# An antibody Fv against a DUF402 protein, edit by edit

Our starting design was an antibody Fv, modelled against a DUF402 domain-containing protein from Chloroflexota, possibly just one domain of it.

Target: MIASGEWNRHPELTDYRAEWLSDLLVERATCAPNAAVRRINHYIVAAPGYIWFRFWLANGQHVIEKYFDNLGRVIGMYARIGMALPHRGRGFTMLNLLLGLWITEDARVTVLHEEEFDEAVKTGIISPVEAEHAEQQIRELTLAIAGRRYPPPIVRNLALMTPDHDVA

Starting design: VH: EVQLVQSGAEVKKPGESLKISCKGSGYDFDFRWFGWVRQMPGEGLEWLGIIYLGDSEKKYSPSFQGQVTISVDKSINTAYLHWSSLKASDTAMYFCARERLFVTPLGTQSYGFDPWGQGTLVTVSS VL: EIQMTQSPSTLSASVGDRVTITCRASQSVLRWLAWYQQKPGKAPKLLIYKASNRQSGVPSRFSASGSGTEFTLTISGLQPDDFATYYCQQDLYLPFAFGQGTKVEIK

H: and L: mark the binder's heavy and light chains, each numbered sequentially rather than by an antibody scheme. Unprefixed residues belong to the target.

The Fv sat along a target helix carrying E132, E135, Q136, R139 and L143. CDR-H3 met its polar stretch, with H:E99 forming a salt bridge to R139, while CDR-L1 and CDR-L3 also reached a neighbouring strand at V109 and V111.

Every structure and outcome here was computed, and none was measured. Each trial edited the best design so far, the incumbent, and was compared with it.

## Trial 1: H:E57→D and L:L94→A

H:E57, in CDR-H2, grazed G147 and R149; L:L94, in CDR-L3, packed against L143 and A146. Shortening both hurt predicted binding, and no reliable pose emerged. Alanine may have left a hydrophobic patch uncovered, but either edit could have been responsible.

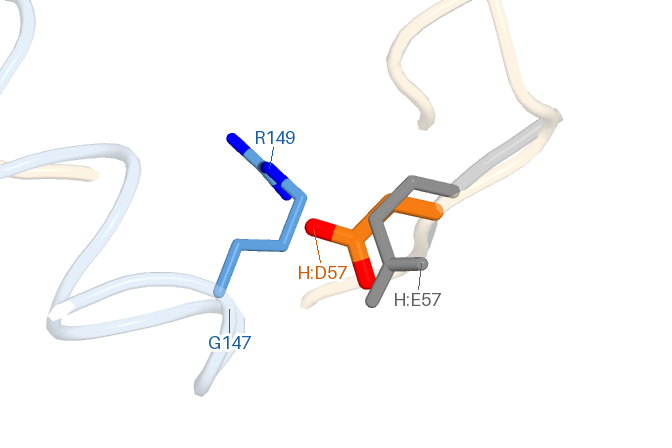
H:E57→D, overlaid on the earlier pose near G147 and R149, with the old side chain gray, the new orange and target residues blue. These views use one predicted model apiece and draw its polar contacts as dashes; the description keeps to bonds found in a majority of the models.

## Trial 2: L:W32→F

This CDR-L1 tryptophan lay against E135, Q136 and R139. According to the model, phenylalanine increased binding, giving us a new incumbent. It kept E135 and R139 but released Q136. The smaller ring perhaps fitted better, though the contacts hardly explained the gain: H:Q109 lost its hydrogen bond to Q136, and L:K50 its salt bridge to E135.

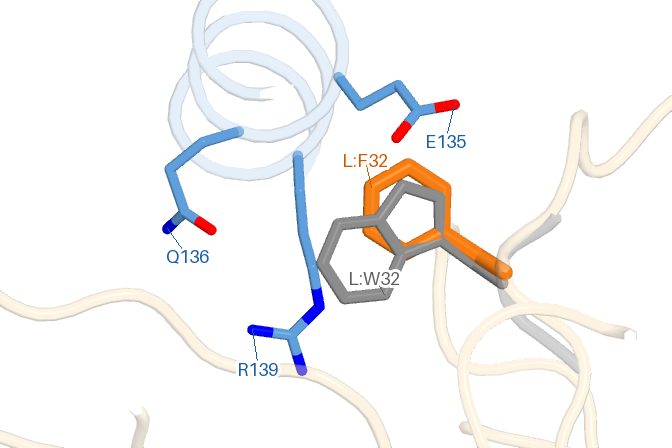
L:W32→F beside E135, Q136 and R139.

## Trial 3: H:Y111→W

In CDR-H3, H:Y111 touched and hydrogen-bonded to E132. The tryptophan variant, modelled with the target, seemed no different as a binder, so tyrosine stayed. The larger ring rested on E135 and Q136 instead, and that packing may have offset the lost hydrogen bond.

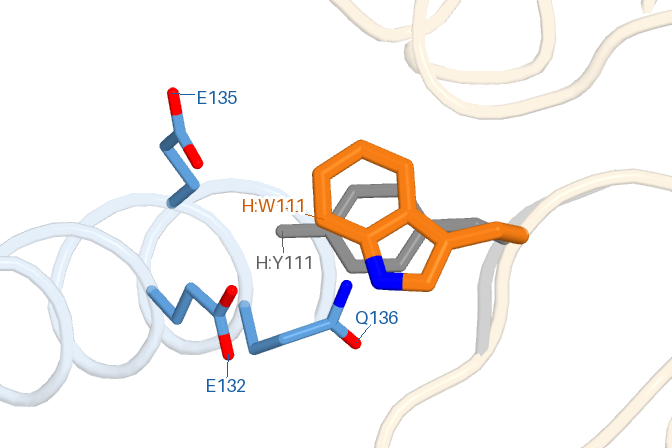
H:Y111→W beside E132, E135 and Q136.

## Trial 4: H:F113→N

H:F113, near the base of CDR-H3, had no consistent target contact. The predicted effect of asparagine was much weaker binding, and the complex could not be placed with confidence. A phenylalanine here commonly packs between the two variable domains, so a small polar replacement may have unsettled the loop.

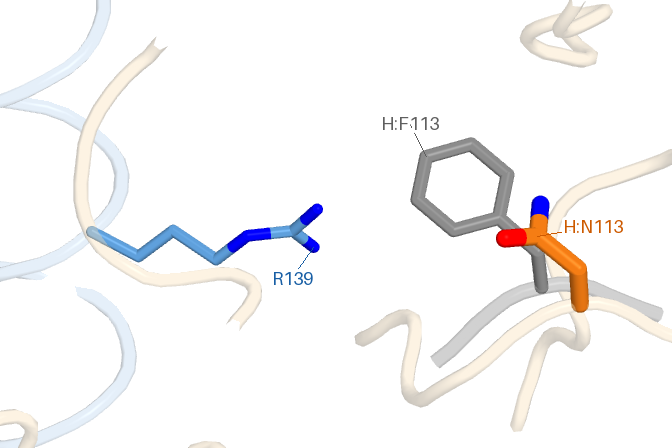
H:F113→N, shown with R139.

## Trial 5: H:S110→D and L:L94→A

The backbone of H:S110, in CDR-H3, hydrogen-bonded to Q136, while L:L94 touched L143. The predicted verdict was that binding worsened, with no dependable pose. Both pairs containing L:L94→A had now lost, casting suspicion on it without isolating it. Aspartate might also have been unwelcome near the helix's glutamates.

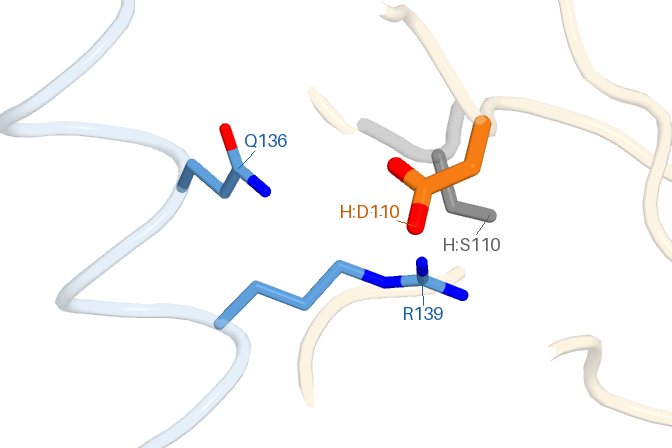
H:S110→D near Q136 and R139.

## Trial 6: L:L30→I and L:F96→S

L:L30, in CDR-L1, nestled among L99, V111, E114 and I138; L:F96, in CDR-L3, leaned on L143. Introduced into the incumbent, the edits produced a large loss in predicted binding and left the pose uncertain. Altered branching and a missing aromatic ring could each have disrupted hydrophobic packing.

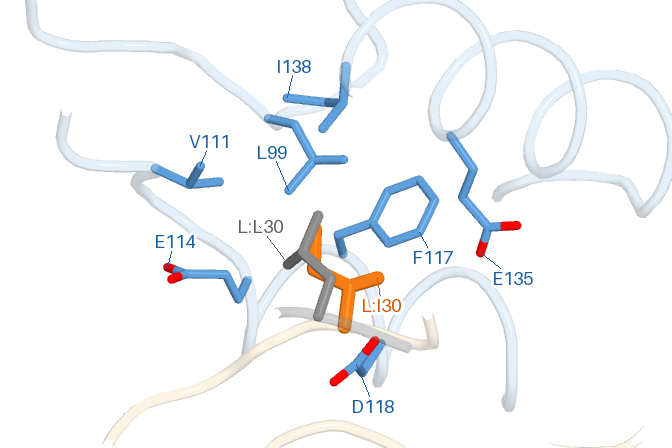
L:L30→I among L99, V111, E114 and I138.

## Trial 7: H:S110→P and H:D114→A

Back in CDR-H3, H:S110 offered its backbone hydrogen bond to Q136, and H:D114 had no lasting target contact. This pair greatly helped predicted binding, and both edits joined the incumbent. Proline only brushed Q136 and R139, alanine stayed out of contact, and H:L106 regained packing against E132. Those shifts explained little. Proline may have stiffened the loop, or removing a negative charge may have suited this acidic surface.

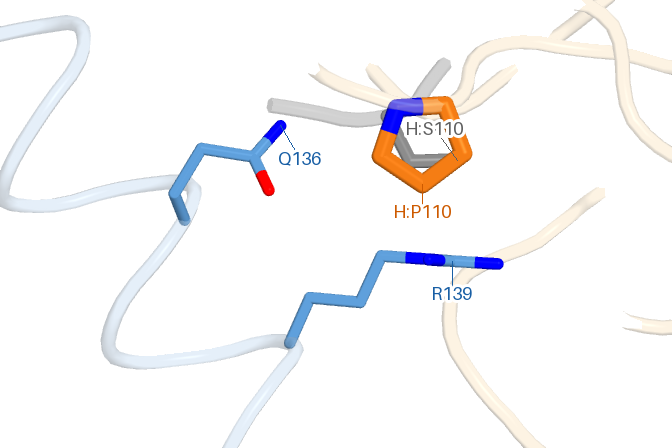
H:S110→P near Q136 and R139.

## Trial 8: L:L30→F and L:L92→Y

L:L30 occupied its hollow by V111 and I138. In CDR-L3, L:L92 packed against I138, R139 and T142, its backbone hydrogen-bonding to T142. According to the model, the aromatic pair sharply decreased binding, yielding no trustworthy pose. One or both rings were probably too bulky for spaces that leucine already filled.

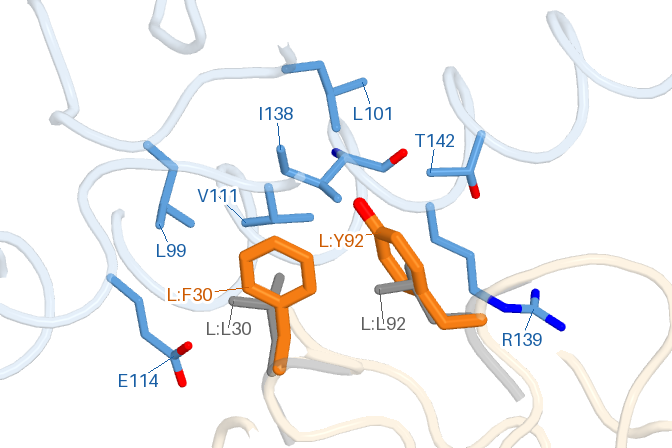
L:L30→F and L:L92→Y, overlaid on the earlier pose near L99, V111, I138 and T142.

## Trial 9: L:L30→I

Here L:L30, which touched L99, V111, E114 and I138, changed alone. The modelled isoleucine variant seemed a weaker binder, and we kept leucine. Isoleucine held V111 and I138 and met E135, but lost L99 and E114. Hydrogen bonds from L:Q27 to V109's backbone and from L:G68's backbone to E114 also disappeared. Branching closer to the backbone apparently changed how CDR-L1 sat, so shape seemed to matter beyond size.

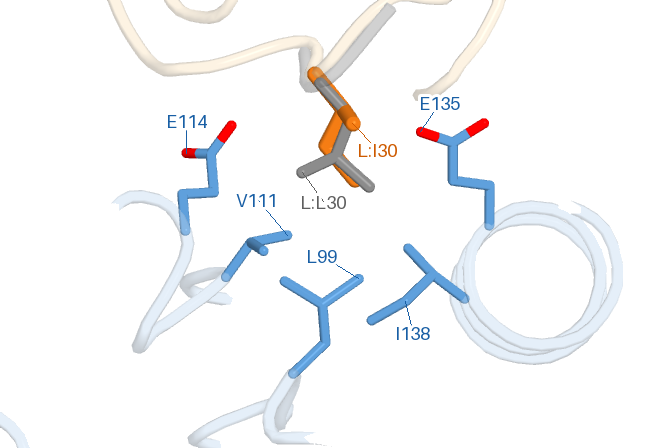
L:L30→I among L99, V111, E114, E135 and I138.

## Trial 10: L:F96→D

L:F96 rested against L143. The computed effect of aspartate was far weaker binding, and no convincing pose remained. Putting a charge against a leucine probably cost both packing and desolvation energy. The serine variant in trial 6 was consistent with this position needing a hydrophobic side chain.

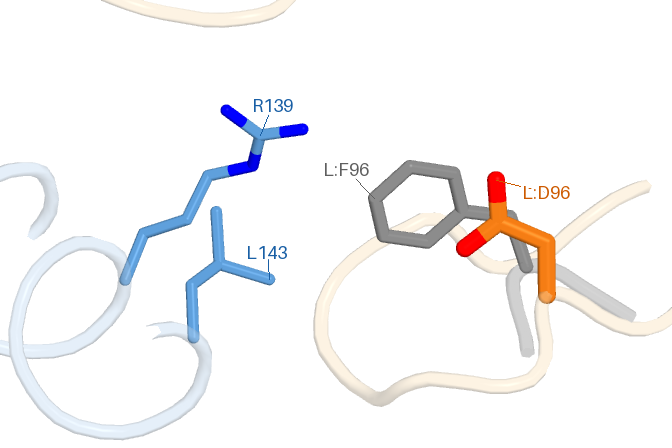
L:F96→D, overlaid on the earlier pose near R139 and L143.

## Trial 11: L:Y93→F

This CDR-L3 tyrosine packed against V109 and T142. The predicted verdict on phenylalanine was improved binding, and it entered the incumbent. The contacts were unchanged. Tyrosine's initial hydrogen bond to V111's backbone was already absent from the previous incumbent, so the edit may have removed a poorly satisfied hydroxyl.

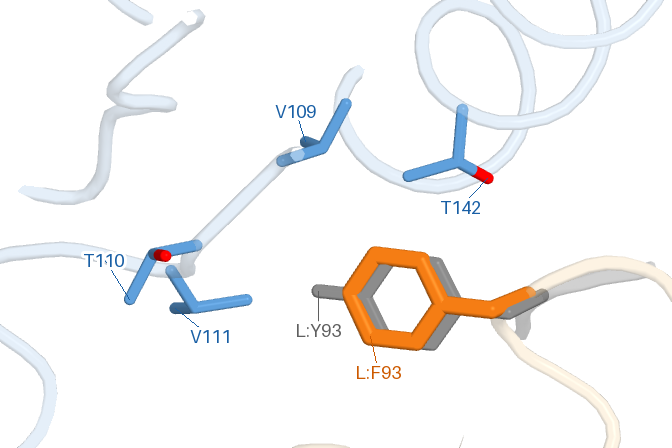
L:Y93→F beside V109, V111 and T142.

## Trial 12: H:E57→F and H:L106→A

By now H:E57 formed a salt bridge with R149, while H:L106, in CDR-H3, touched V129, E132 and H133. Introduced together, the edits produced a predicted gain in binding and were carried forward.

Phenylalanine covered A146 and G147, whose small size leaves room for a ring. Alanine retained only E132, but H:T104 now packed against and hydrogen-bonded to that glutamate, and H:P110's backbone bonded to Q136. These gains may have outweighed the lost R149 bridge and the lost links from H:K59 to A146 and L:K50 to E135. Neither edit could be credited separately.

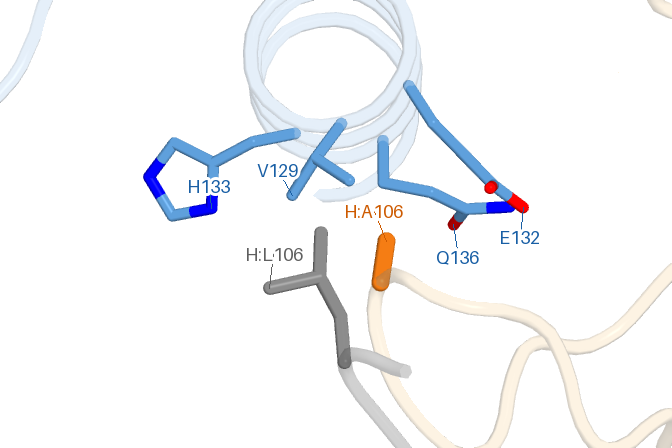
H:L106→A near V129, E132, H133 and Q136.

## Trial 13: L:S28→N and L:K50→G

L:S28, in CDR-L1, hydrogen-bonded to E114; L:K50, in CDR-L2, formed a salt bridge with E132. Changing both badly hurt predicted binding, leaving no credible pose. Glycine could not supply the salt bridge, and asparagine may have fitted poorly where serine had sat, but their effects were inseparable.

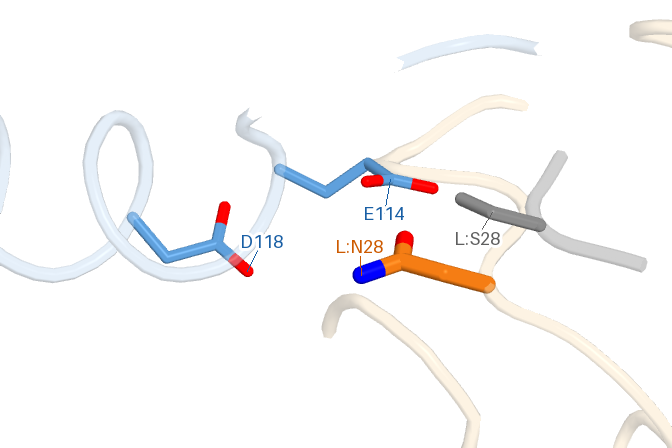
L:S28→N near E114 and D118.

## Trial 14: L:F32→S and L:F93→Y

L:F32 lay against E135, Q136 and R139, and L:F93 against V109 and T142. According to the model, the pair greatly decreased binding. Serine barely reached R139, and tyrosine kept only T142. L:L30 lost L99, while the hydrogen bonds from H:P110 and L:Q27 vanished. Tyrosine reversed an earlier gain, but the size of the drop suggested that losing the L:F32 ring mattered too.

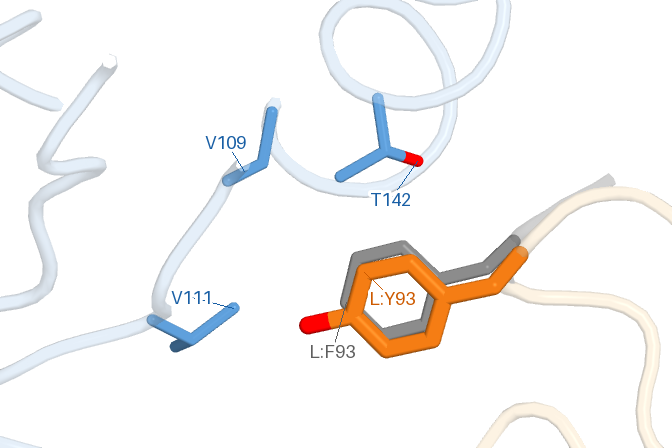
L:F93→Y beside V109, V111 and T142.

## What this target wanted

The best design came from trial 12, carrying H:E57→F, H:L106→A, H:S110→P, H:D114→A, L:W32→F and L:Y93→F. Its interface was confidently modelled, and its predicted binding far exceeded the starting design's.

Final design: VH: EVQLVQSGAEVKKPGESLKISCKGSGYDFDFRWFGWVRQMPGEGLEWLGIIYLGDSFKKYSPSFQGQVTISVDKSINTAYLHWSSLKASDTAMYFCARERLFVTPAGTQPYGFAPWGQGTLVTVSS VL: EIQMTQSPSTLSASVGDRVTITCRASQSVLRFLAWYQQKPGKAPKLLIYKASNRQSGVPSRFSASGSGTEFTLTISGLQPDDFATYYCQQDLFLPFAFGQGTKVEIK

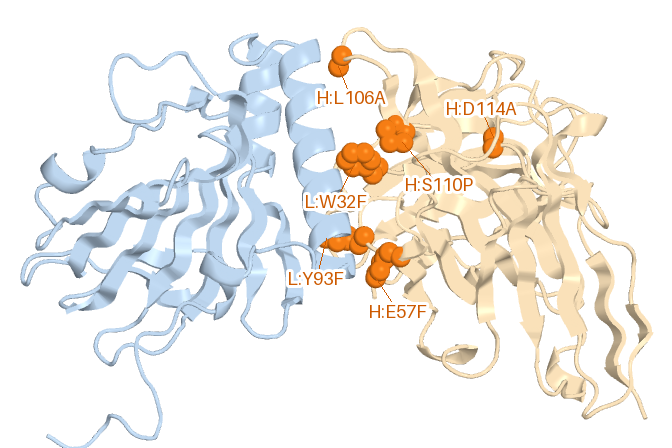
The final complex, with the target pale blue, the binder pale orange and side chains differing from the start as orange spheres.

The predictions favored closely fitting hydrophobic side chains on the light chain: leucine at L:30 between strand and helix, phenylalanine at L:32 and L:93, and L:F96 against L143. L:L92 and L:L94 also appeared worth keeping, though they were only changed in pairs.

Around that packing, the best model kept polar partners: H:E99 for R139, H:D55 for R149, L:S28 for E114, and L:K50, H:T104 and H:Y111 for E132. The predictions also favored H:P110 together with H:A114, and H:F57 together with H:A106.

They argued against isoleucine at L:30, charge at L:96 and asparagine at H:113, even though H:F113 made no steady contact. Less certainly, they discouraged enlarging the leucines at L:30 and L:92, or shrinking L:F32, L:K50 or L:L94.